# Nanobody variants against limonene-1,2-epoxide hydrolase

The target, a bacterial limonene-1,2-epoxide hydrolase: MKFALLAMAVAFFSPTVWSQTCTTPSEAEHRKLRTPIETVTAFSAAFPKDNGTFAIRQWFTPRTVWVNEGVSTTTGIEEALAFLNRPGKSPDITAVHFDMLAIAADGNRVLTERLDRFVRKDGSSVAAVKVMGIFEVEGDCIVAWWDYFDVNFSKKISNTQK

The starting nanobody: QVQLQESGGGLVQAGGSLRLSCAASERTFSELVLGWYRQAPGKEREFVATITSGGITDYADSVKGRFTISRDNAKNTVYLQMNSLKPEDTAVYYCAALVFGSVFFMSYWGQGTQVTVSS

Folding the sequences together gives this model.
Amino acid sequence: MKFALLAMAVAFFSPTVWSQTCTTPSEAEHRKLRTPIETVTAFSAAFPKDNGTFAIRQWFTPRTVWVNEGVSTTTGIEEALAFLNRPGKSPDITAVHFDMLAIAADGNRVLTERLDRFVRKDGSSVAAVKVMGIFEVEGDCIVAWWDYFDVNFSKKISNTQK
Amino acid sequence: QVQLQESGGGLVQAGGSLRLSCAASERTFSELVLGWYRQAPGKEREFVATITSGGITDYADSVKGRFTISRDNAKNTVYLQMNSLKPEDTAVYYCAALVFGSVFFMSYWGQGTQVTVSS
């Protein structure tokens, strides 16, 4: 009686907004399931929208691991968006387009050879980077993504070998 | 960290010329995409010119034919030659280095140099 222990209502975490999560298995059962290749293709085609924000919200899960080899590892949607929206962005580069040079699947793993183009609003390309990327897909969700590219730019910039 | 230092700004009459320089403190300067951007009072920073590592240049429509970007990899320096200057070119000019990864890039900025074009 002397201590009013607040039984704080355990706020059940409800992070899901209809636009922020991939399709649940039950919703997938009401619609034709994409293959892993089709899932990665759809994700890639959507990536230019909002500089990746839309695609990350639609296809990532709270547990998705995204690795940029030698640079970063993020877990879940919010870390991925924080990485994409970090300060110091150039005002003229508005999107990244994935040009798929090759794509193949081994079960739920999708292997991609890409040319990632950084473009201005008028569509002109500022740079293009050759990338080998691996995705893991479960249902209509991307659950893991590894990108391999020339990592030496970070070492050269940071001057860690002096 | 790429450190950038602009120089060459100043006051110039309309129709005049000015050359901006930007020195970089990076051993791999030849691999960078370099650019010039500007910000007029009350406006957002805007693209002026870029030059790729391979020497491919691009310009904002408002400066095409008047401005020339170039680089000297031996001196780790990027230049902006500005001819036929107009009062509308008055701004703080920023040197930038862009480093690209898979789906992301890093931007490094100088402190800026003021260019003022009097009518």

The target site combines aromatic residues, including Phe83, Phe118, Trp145, Phe149 and Phe153, with polar ones such as Asn68 and Asp147. It also takes in the loop from Arg86 to Ile93, along with Arg120, Lys156 and Ile157. The binder engages it mainly through CDR3. Numbering is sequential along each chain and follows no antibody scheme.

All structures and binding changes here are computed predictions, unconfirmed by measurement. Each trial modifies the current lead, initially the starting nanobody, and is compared with it.

## CDR3 and the target's aromatic surface

What does valine in place of binder Phe104 do, given that the ring rests against target Asn68, Val71, Phe83, Arg86, Phe149 and Phe153?

Result: Predicted affinity falls sharply, and the starting design stays. The variant cannot be placed reliably on the target. Valine is probably too short to span the surface the ring covers.

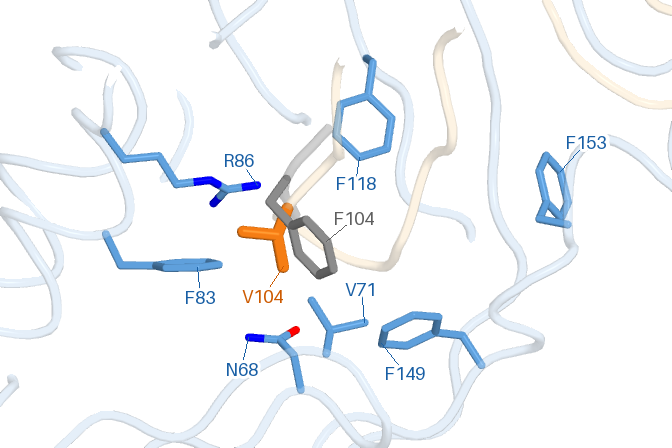
Valine in place of Phe104 near target Val71, Phe83 and Phe149, with the old side chain gray, the new one orange and target residues blue. Each close-up shows one of several predicted models, with close polar atoms joined by dashes; a bond that most other predictions lack is treated as absent in the text.

What if the binder takes leucine in place of Phe104, aspartate in place of Glu26 and tryptophan in place of Tyr108? Phe104 has the contacts just described, Glu26 grazes target Lys156, and Tyr108 lies against target Ile157.

Result: The variant comes out far behind in the prediction and is dropped. No dependable binding geometry emerges. Leucine may be a poor stand-in for a flat ring, but any of the three substitutions could contribute.

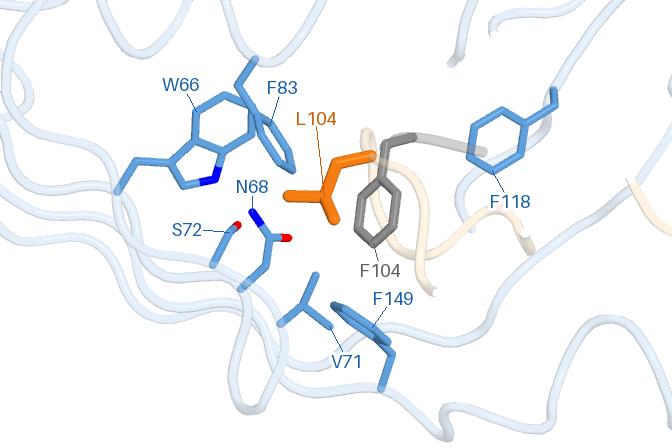
Leucine in place of Phe104, with target Trp66, Val71, Phe83 and Phe149.

How does the binder fare with isoleucine in place of Ser102? The serine hydrogen-bonds to target Asn68 and Asp147 and fits against Val131, Asp147 and Phe149.

Result: It is much less likely to bind, by the model, so serine stays. The bound arrangement is uncertain. Isoleucine plausibly puts hydrocarbon bulk beside polar groups that favor a hydroxyl partner.

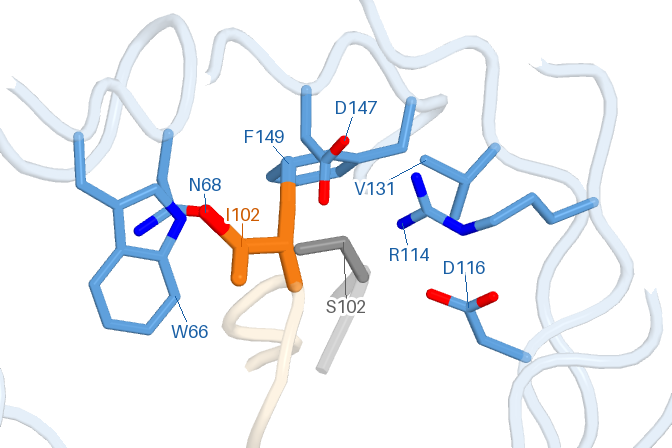
Isoleucine in place of Ser102, with target Asn68, Val131 and Asp147.

## CDR3 around target Ser90 and Trp145

What follows from tyrosine in place of binder Phe105, together with glycine in place of Ser107? Phe105 contacts target Lys89, Ser90, Ile93 and Phe118, and its backbone hydrogen-bonds to Arg86. Ser107 hydrogen-bonds to the target backbone at Gly88 and Ser90.

Result: The modelled interface improves, and this variant becomes the current lead. Tyr105 keeps the old contacts and adds a hydrogen bond to the backbone of target Ser90, while Gly107 bonds backbone to backbone with target Gly88. Elsewhere, binder Asp58 gains a hydrogen bond to target Ser124. Tyrosine may take over part of the serine's role, though neither substitution is tested alone.

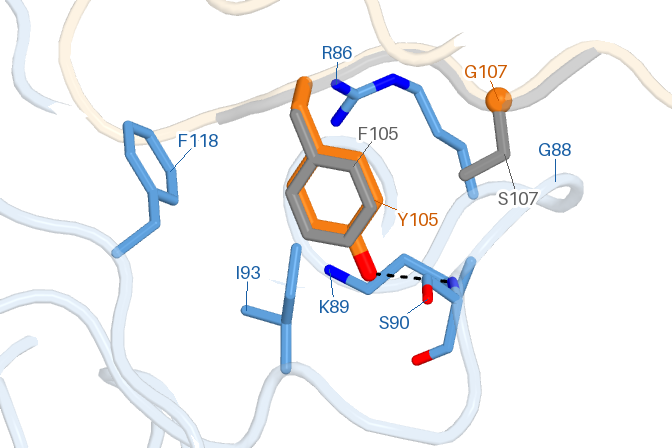
Tyrosine in place of Phe105 and glycine in place of Ser107, with target Gly88, Ser90 and Ile93.

What happens with threonine in place of binder Leu98, which leans on target Ser90?

Result: The substitution is predicted to impair binding severely and is not kept. With no reliable complex to inspect, leucine's modest contact does not explain so large an effect. It may also help shape CDR3.

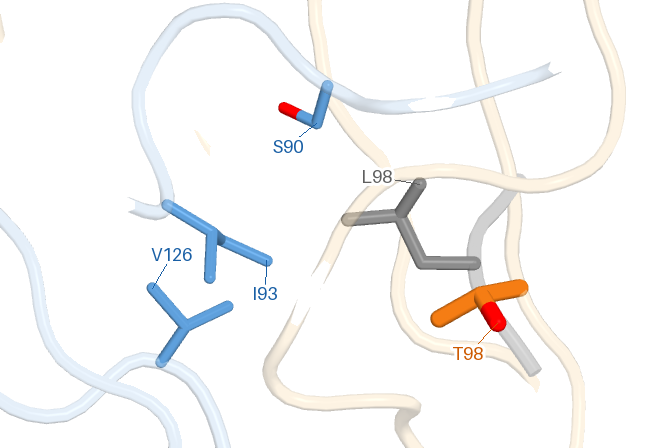
Threonine in place of Leu98, overlaid on the earlier design's pose, with target Ser90, Ile93 and Val126.

How about serine in place of binder Val103, which sits among target Phe47, Trp66, Phe98 and Trp145?

Result: Predicted affinity rises, and Ser103 joins the current lead. It keeps these contacts except the one with Trp66. Binder Glu31 and Val99 now press against target Lys156, and binder Met106 against target Phe153. The local contacts do not explain why a polar residue suits such aromatic surroundings; perhaps its smaller size lets the loop settle differently.

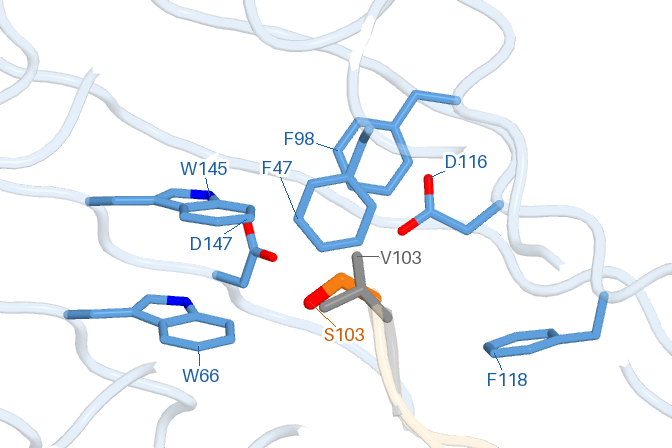
Serine in place of Val103, with target Phe47, Trp66, Phe98 and Trp145.

## The salt bridges and the CDR3 rings

What is the effect of glutamate in place of binder Asp58, a CDR2 residue that touches target Arg120 and forms a salt bridge with it?

Result: The modelled interface deteriorates, and the current lead is unchanged. Glu58 still touches Arg120 but forms no salt bridge, and binder Met106 loses contact with target Phe153. Since the charge is the same, the longer side chain may simply fit less well.

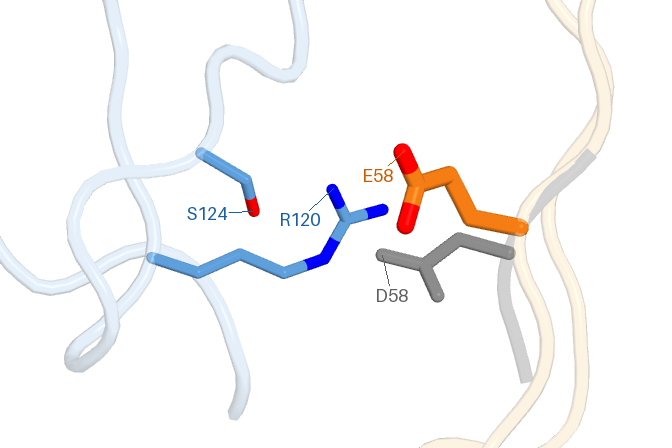
Glutamate in place of Asp58, with target Arg120 and Ser124.

What comes of aspartate in place of binder Glu31, plus tyrosine in place of Phe100? Glu31 lies against target Lys156 in a salt bridge, while Phe100 nestles against target Ile93, Phe118, Val126 and Ala127.

Result: Predicted affinity falls steeply, and neither substitution is kept. The model finds no convincing placement. Aspartate may be too short for the lysine, or tyrosine's hydroxyl may be unwelcome in a nonpolar patch; the trial cannot separate these possibilities.

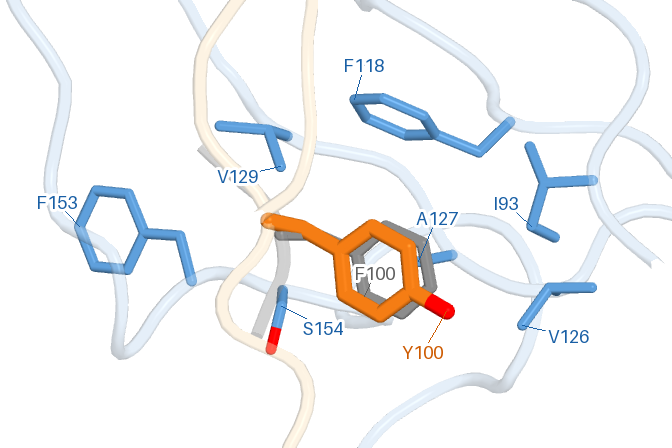
Tyrosine in place of Phe100, with target Ile93, Phe118, Val126 and Ala127.

How does methionine in place of binder Phe104 compare? In the current lead, the ring meets target Asn68, Val71, Phe83, Phe149 and Phe153.

Result: Methionine comes out far behind in the prediction and is set aside. It retains only the Val71 and Phe83 contacts. Binder Glu31 and Val99 also lose their packing against target Lys156, as does binder Met106 against target Arg86. Hydrophobicity alone appears insufficient without the breadth of a ring.

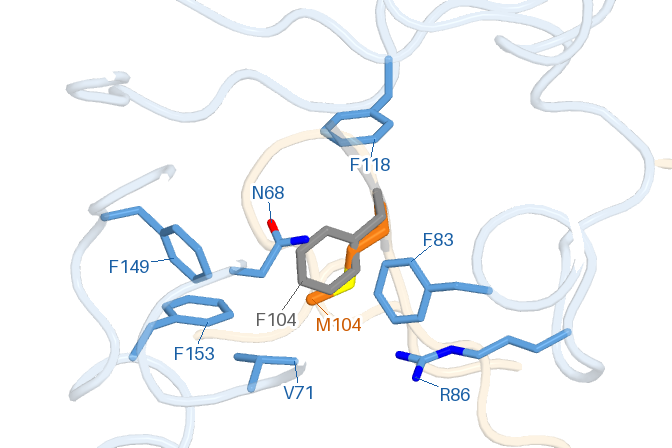
Methionine in place of Phe104, with target Val71, Phe83, Phe149 and Phe153.

And arginine in place of binder Phe104, among those same target residues?

Result: By the model, this variant is far less likely to bind, so phenylalanine remains. Its position on the target is unresolved. Burying a positive charge among largely nonpolar neighbors probably adds to the cost of losing the ring.

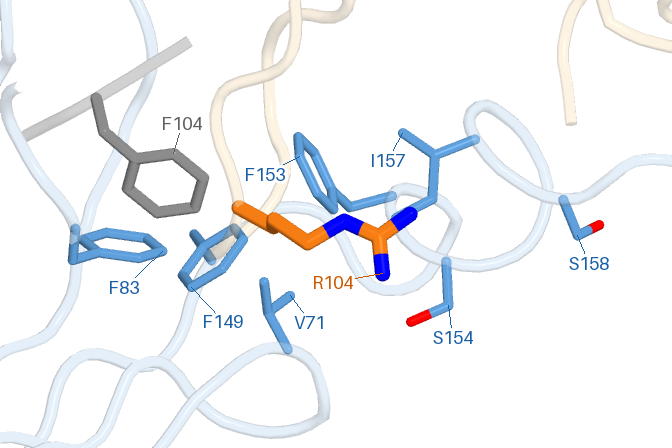
Arginine in place of Phe104, overlaid on the earlier design's pose, with target Phe83, Phe149 and Phe153.

## CDR3 beside target Gly88 and Ile157

What if the binder carries aspartate in place of both Tyr105 and Gly107? Tyr105 lies along target Lys89, Ser90, Ile93 and Phe118 and hydrogen-bonds to the Ser90 backbone. Gly107 now only brushes target Gly88.

Result: The pair is predicted to impair binding greatly and is discarded. No trustworthy complex is obtained. Lost aromatic packing and the cost of stripping water from nearby carboxylates are both plausible causes.

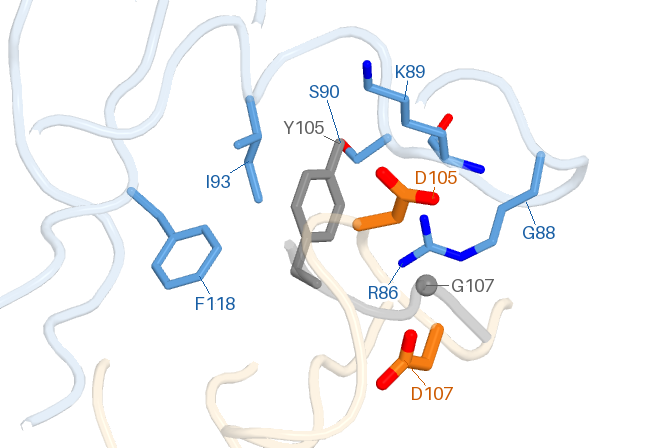
Aspartate in place of Tyr105 and Gly107, with target Gly88, Lys89, Ser90 and Phe118.

How does the binder respond to serine in place of Arg27, isoleucine in place of Met106 and glutamine in place of Tyr108? Arg27 has no lasting target contact, Met106 touches target Arg86, Phe153 and Ile157, and Tyr108 also meets Ile157.

Result: The modelled interface deteriorates badly, and the current lead stands. Ile106 reaches only Arg86, while Ser27 and Gln108 make no consistent contact. The binder shifts, bringing its Val33 and Thr52 against target Val126 and its Asp58 near the like charge of target Asp92. Binder Glu31 loses its packing and salt bridge with target Lys156, and binder Tyr37 its packing against Asp92. Losing the hydrophobic contacts around Ile157 may drive the shift, though no substitution is isolated.

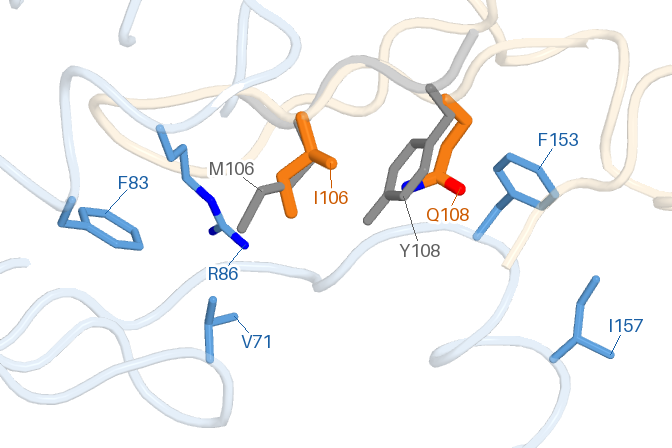
Isoleucine in place of Met106 and glutamine in place of Tyr108, with target Arg86, Phe153 and Ile157.

## Contacts across the CDR loops

What do asparagine in place of Asp58, arginine in place of Val99 and proline in place of Ser103 do to the binder? Asp58 pairs with target Arg120, Val99 contacts target Phe153, Lys156 and Ile157, and Ser103 touches target Phe47, Phe98 and Trp145.

Result: Predicted affinity falls a long way, and all three are left out. The binding mode is unclear. Arginine could be repelled by Lys156, and proline could distort CDR3, but their shares are unknown.

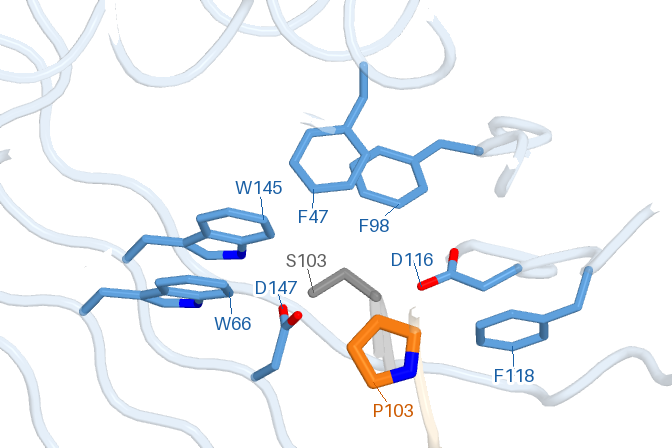
Proline in place of Ser103, overlaid on the earlier design's pose, with target Phe47, Phe98 and Trp145.

What about serine in place of Glu26, asparagine in place of Thr52 and threonine in place of Asp58? Binder Glu26 skims target Lys156 and Thr160, binder Thr52 grazes target Val126, and binder Asp58 has its salt bridge to target Arg120.

Result: The combination comes out ahead in the prediction and becomes the current lead. Ser26 lightly touches target Lys156 and Ser158, Asn52 has no persistent contact, and Thr58 rests against Arg120 without a salt bridge. That bridge thus seems dispensable here, but the contacts neither explain the gain nor single out its source.

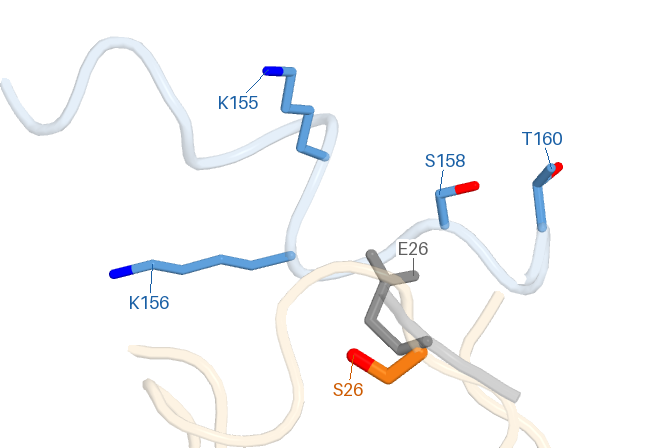
Serine in place of Glu26, with target Lys155, Lys156, Ser158 and Thr160.

What changes with glutamate in place of binder Ser26 and phenylalanine in place of Gly101? Both old residues make only glancing contacts, Ser26 with target Lys156 and Ser158, and Gly101 with target Phe118, Val129, Phe149 and Phe153.

Result: The design is less likely to bind, by the model, and is not carried forward. Glu26 has no stable partner. Phe101 meets target Val71 and Phe149, but binder Val99 loses target Lys156 and Ile157, and binder Ser102 loses its hydrogen bond to target Asp147. The added ring may displace its neighbors, although it is not tested alone.

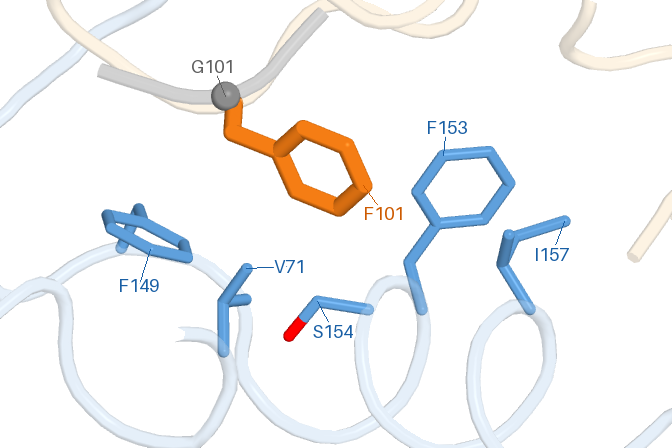
Phenylalanine in place of Gly101, with target Val71, Phe149 and Phe153.

How does valine in place of binder Ser102 perform, where serine hydrogen-bonds to target Asn68 and Asp147?

Result: It is predicted to impair binding strongly, so serine is retained. Valine still fits against target Val131, Asp147 and Phe149, but the hydrogen bonds vanish, and binder Glu31 loses packing against target Lys156. Together with the isoleucine trial, this suggests that the position needs a small hydrogen-bonding side chain.

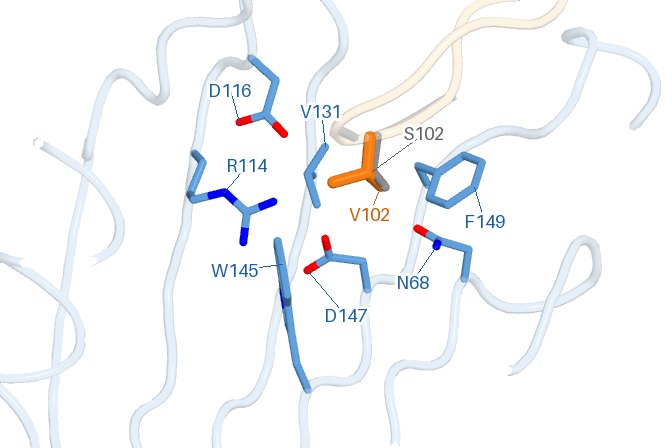
Valine in place of Ser102, with target Asn68, Val131, Asp147 and Phe149.

What happens with glycine in place of binder Ser26 and tryptophan in place of Phe104? Ser26 brushes target Lys156 and Ser158, while Phe104 contacts target Asn68, Val71, Phe83, Phe149 and Phe153.

Result: Predicted affinity falls, and the current lead holds. Gly26 makes no lasting contact. Trp104 adds a hydrogen bond to Asn68 and keeps the ring's contacts except Phe153. Binder Tyr105 and Gly107 gain backbone hydrogen bonds to target Lys89 and Gly88, respectively. However, binder Gln1 loses its backbone bond to target Ile157, and binder Thr28 and Val99 part from target Lys156. The larger ring may reseat the binder, though Gly26 could also contribute.

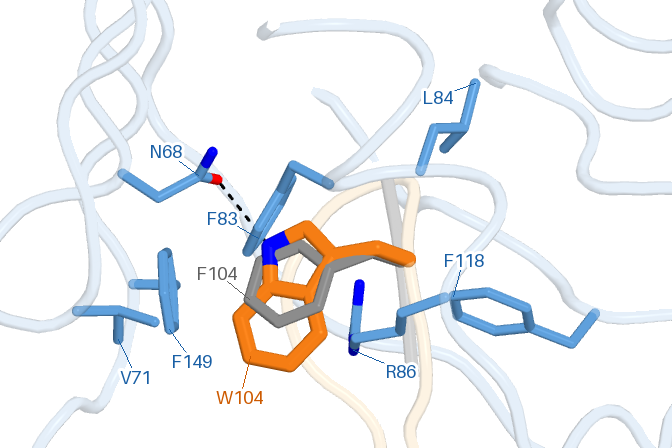
Tryptophan in place of Phe104, with target Asn68, Val71, Phe83 and Phe149.

## The whole interface

The best design comes out far ahead of the start in the prediction. It carries serine in place of Glu26, asparagine in place of Thr52, threonine in place of Asp58, serine in place of Val103, tyrosine in place of Phe105 and glycine in place of Ser107.

Its sequence: QVQLQESGGGLVQAGGSLRLSCAASSRTFSELVLGWYRQAPGKEREFVATINSGGITTYADSVKGRFTISRDNAKNTVYLQMNSLKPEDTAVYYCAALVFGSSFYMGYWGQGTQVTVSS

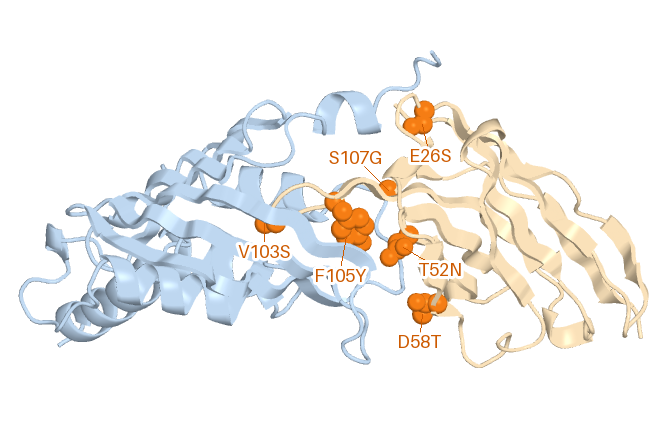
The final complex, with the target pale blue, the binder pale orange and side chains that differ from the start as orange spheres.

The predictions favor a CDR3 that mixes aromatic rings with small residues. The clearest preferences are phenylalanine at binder position 104, against target Phe83, Phe149 and Phe153; serine at 102, bonding to target Asn68 and Asp147; serine over valine at 103; and leucine over threonine at 98.

Combined substitutions give less direct support to binder Phe100 on its nonpolar patch, Gly101 beside it, Tyr105 and Gly107 along the target's Gly88 to Ile93 loop, and Val99, Met106 and Tyr108 around target Ile157. Outside CDR3, the favored design keeps binder Glu31 paired with target Lys156, while binder position 58 need not be charged.

The predictions argue against nonaromatic replacements at 104, branched hydrophobic side chains at 102 and glutamate at 58. Every variant that adds a charge to CDR3 also falls far behind in predicted binding, although only arginine at 104 is tested alone.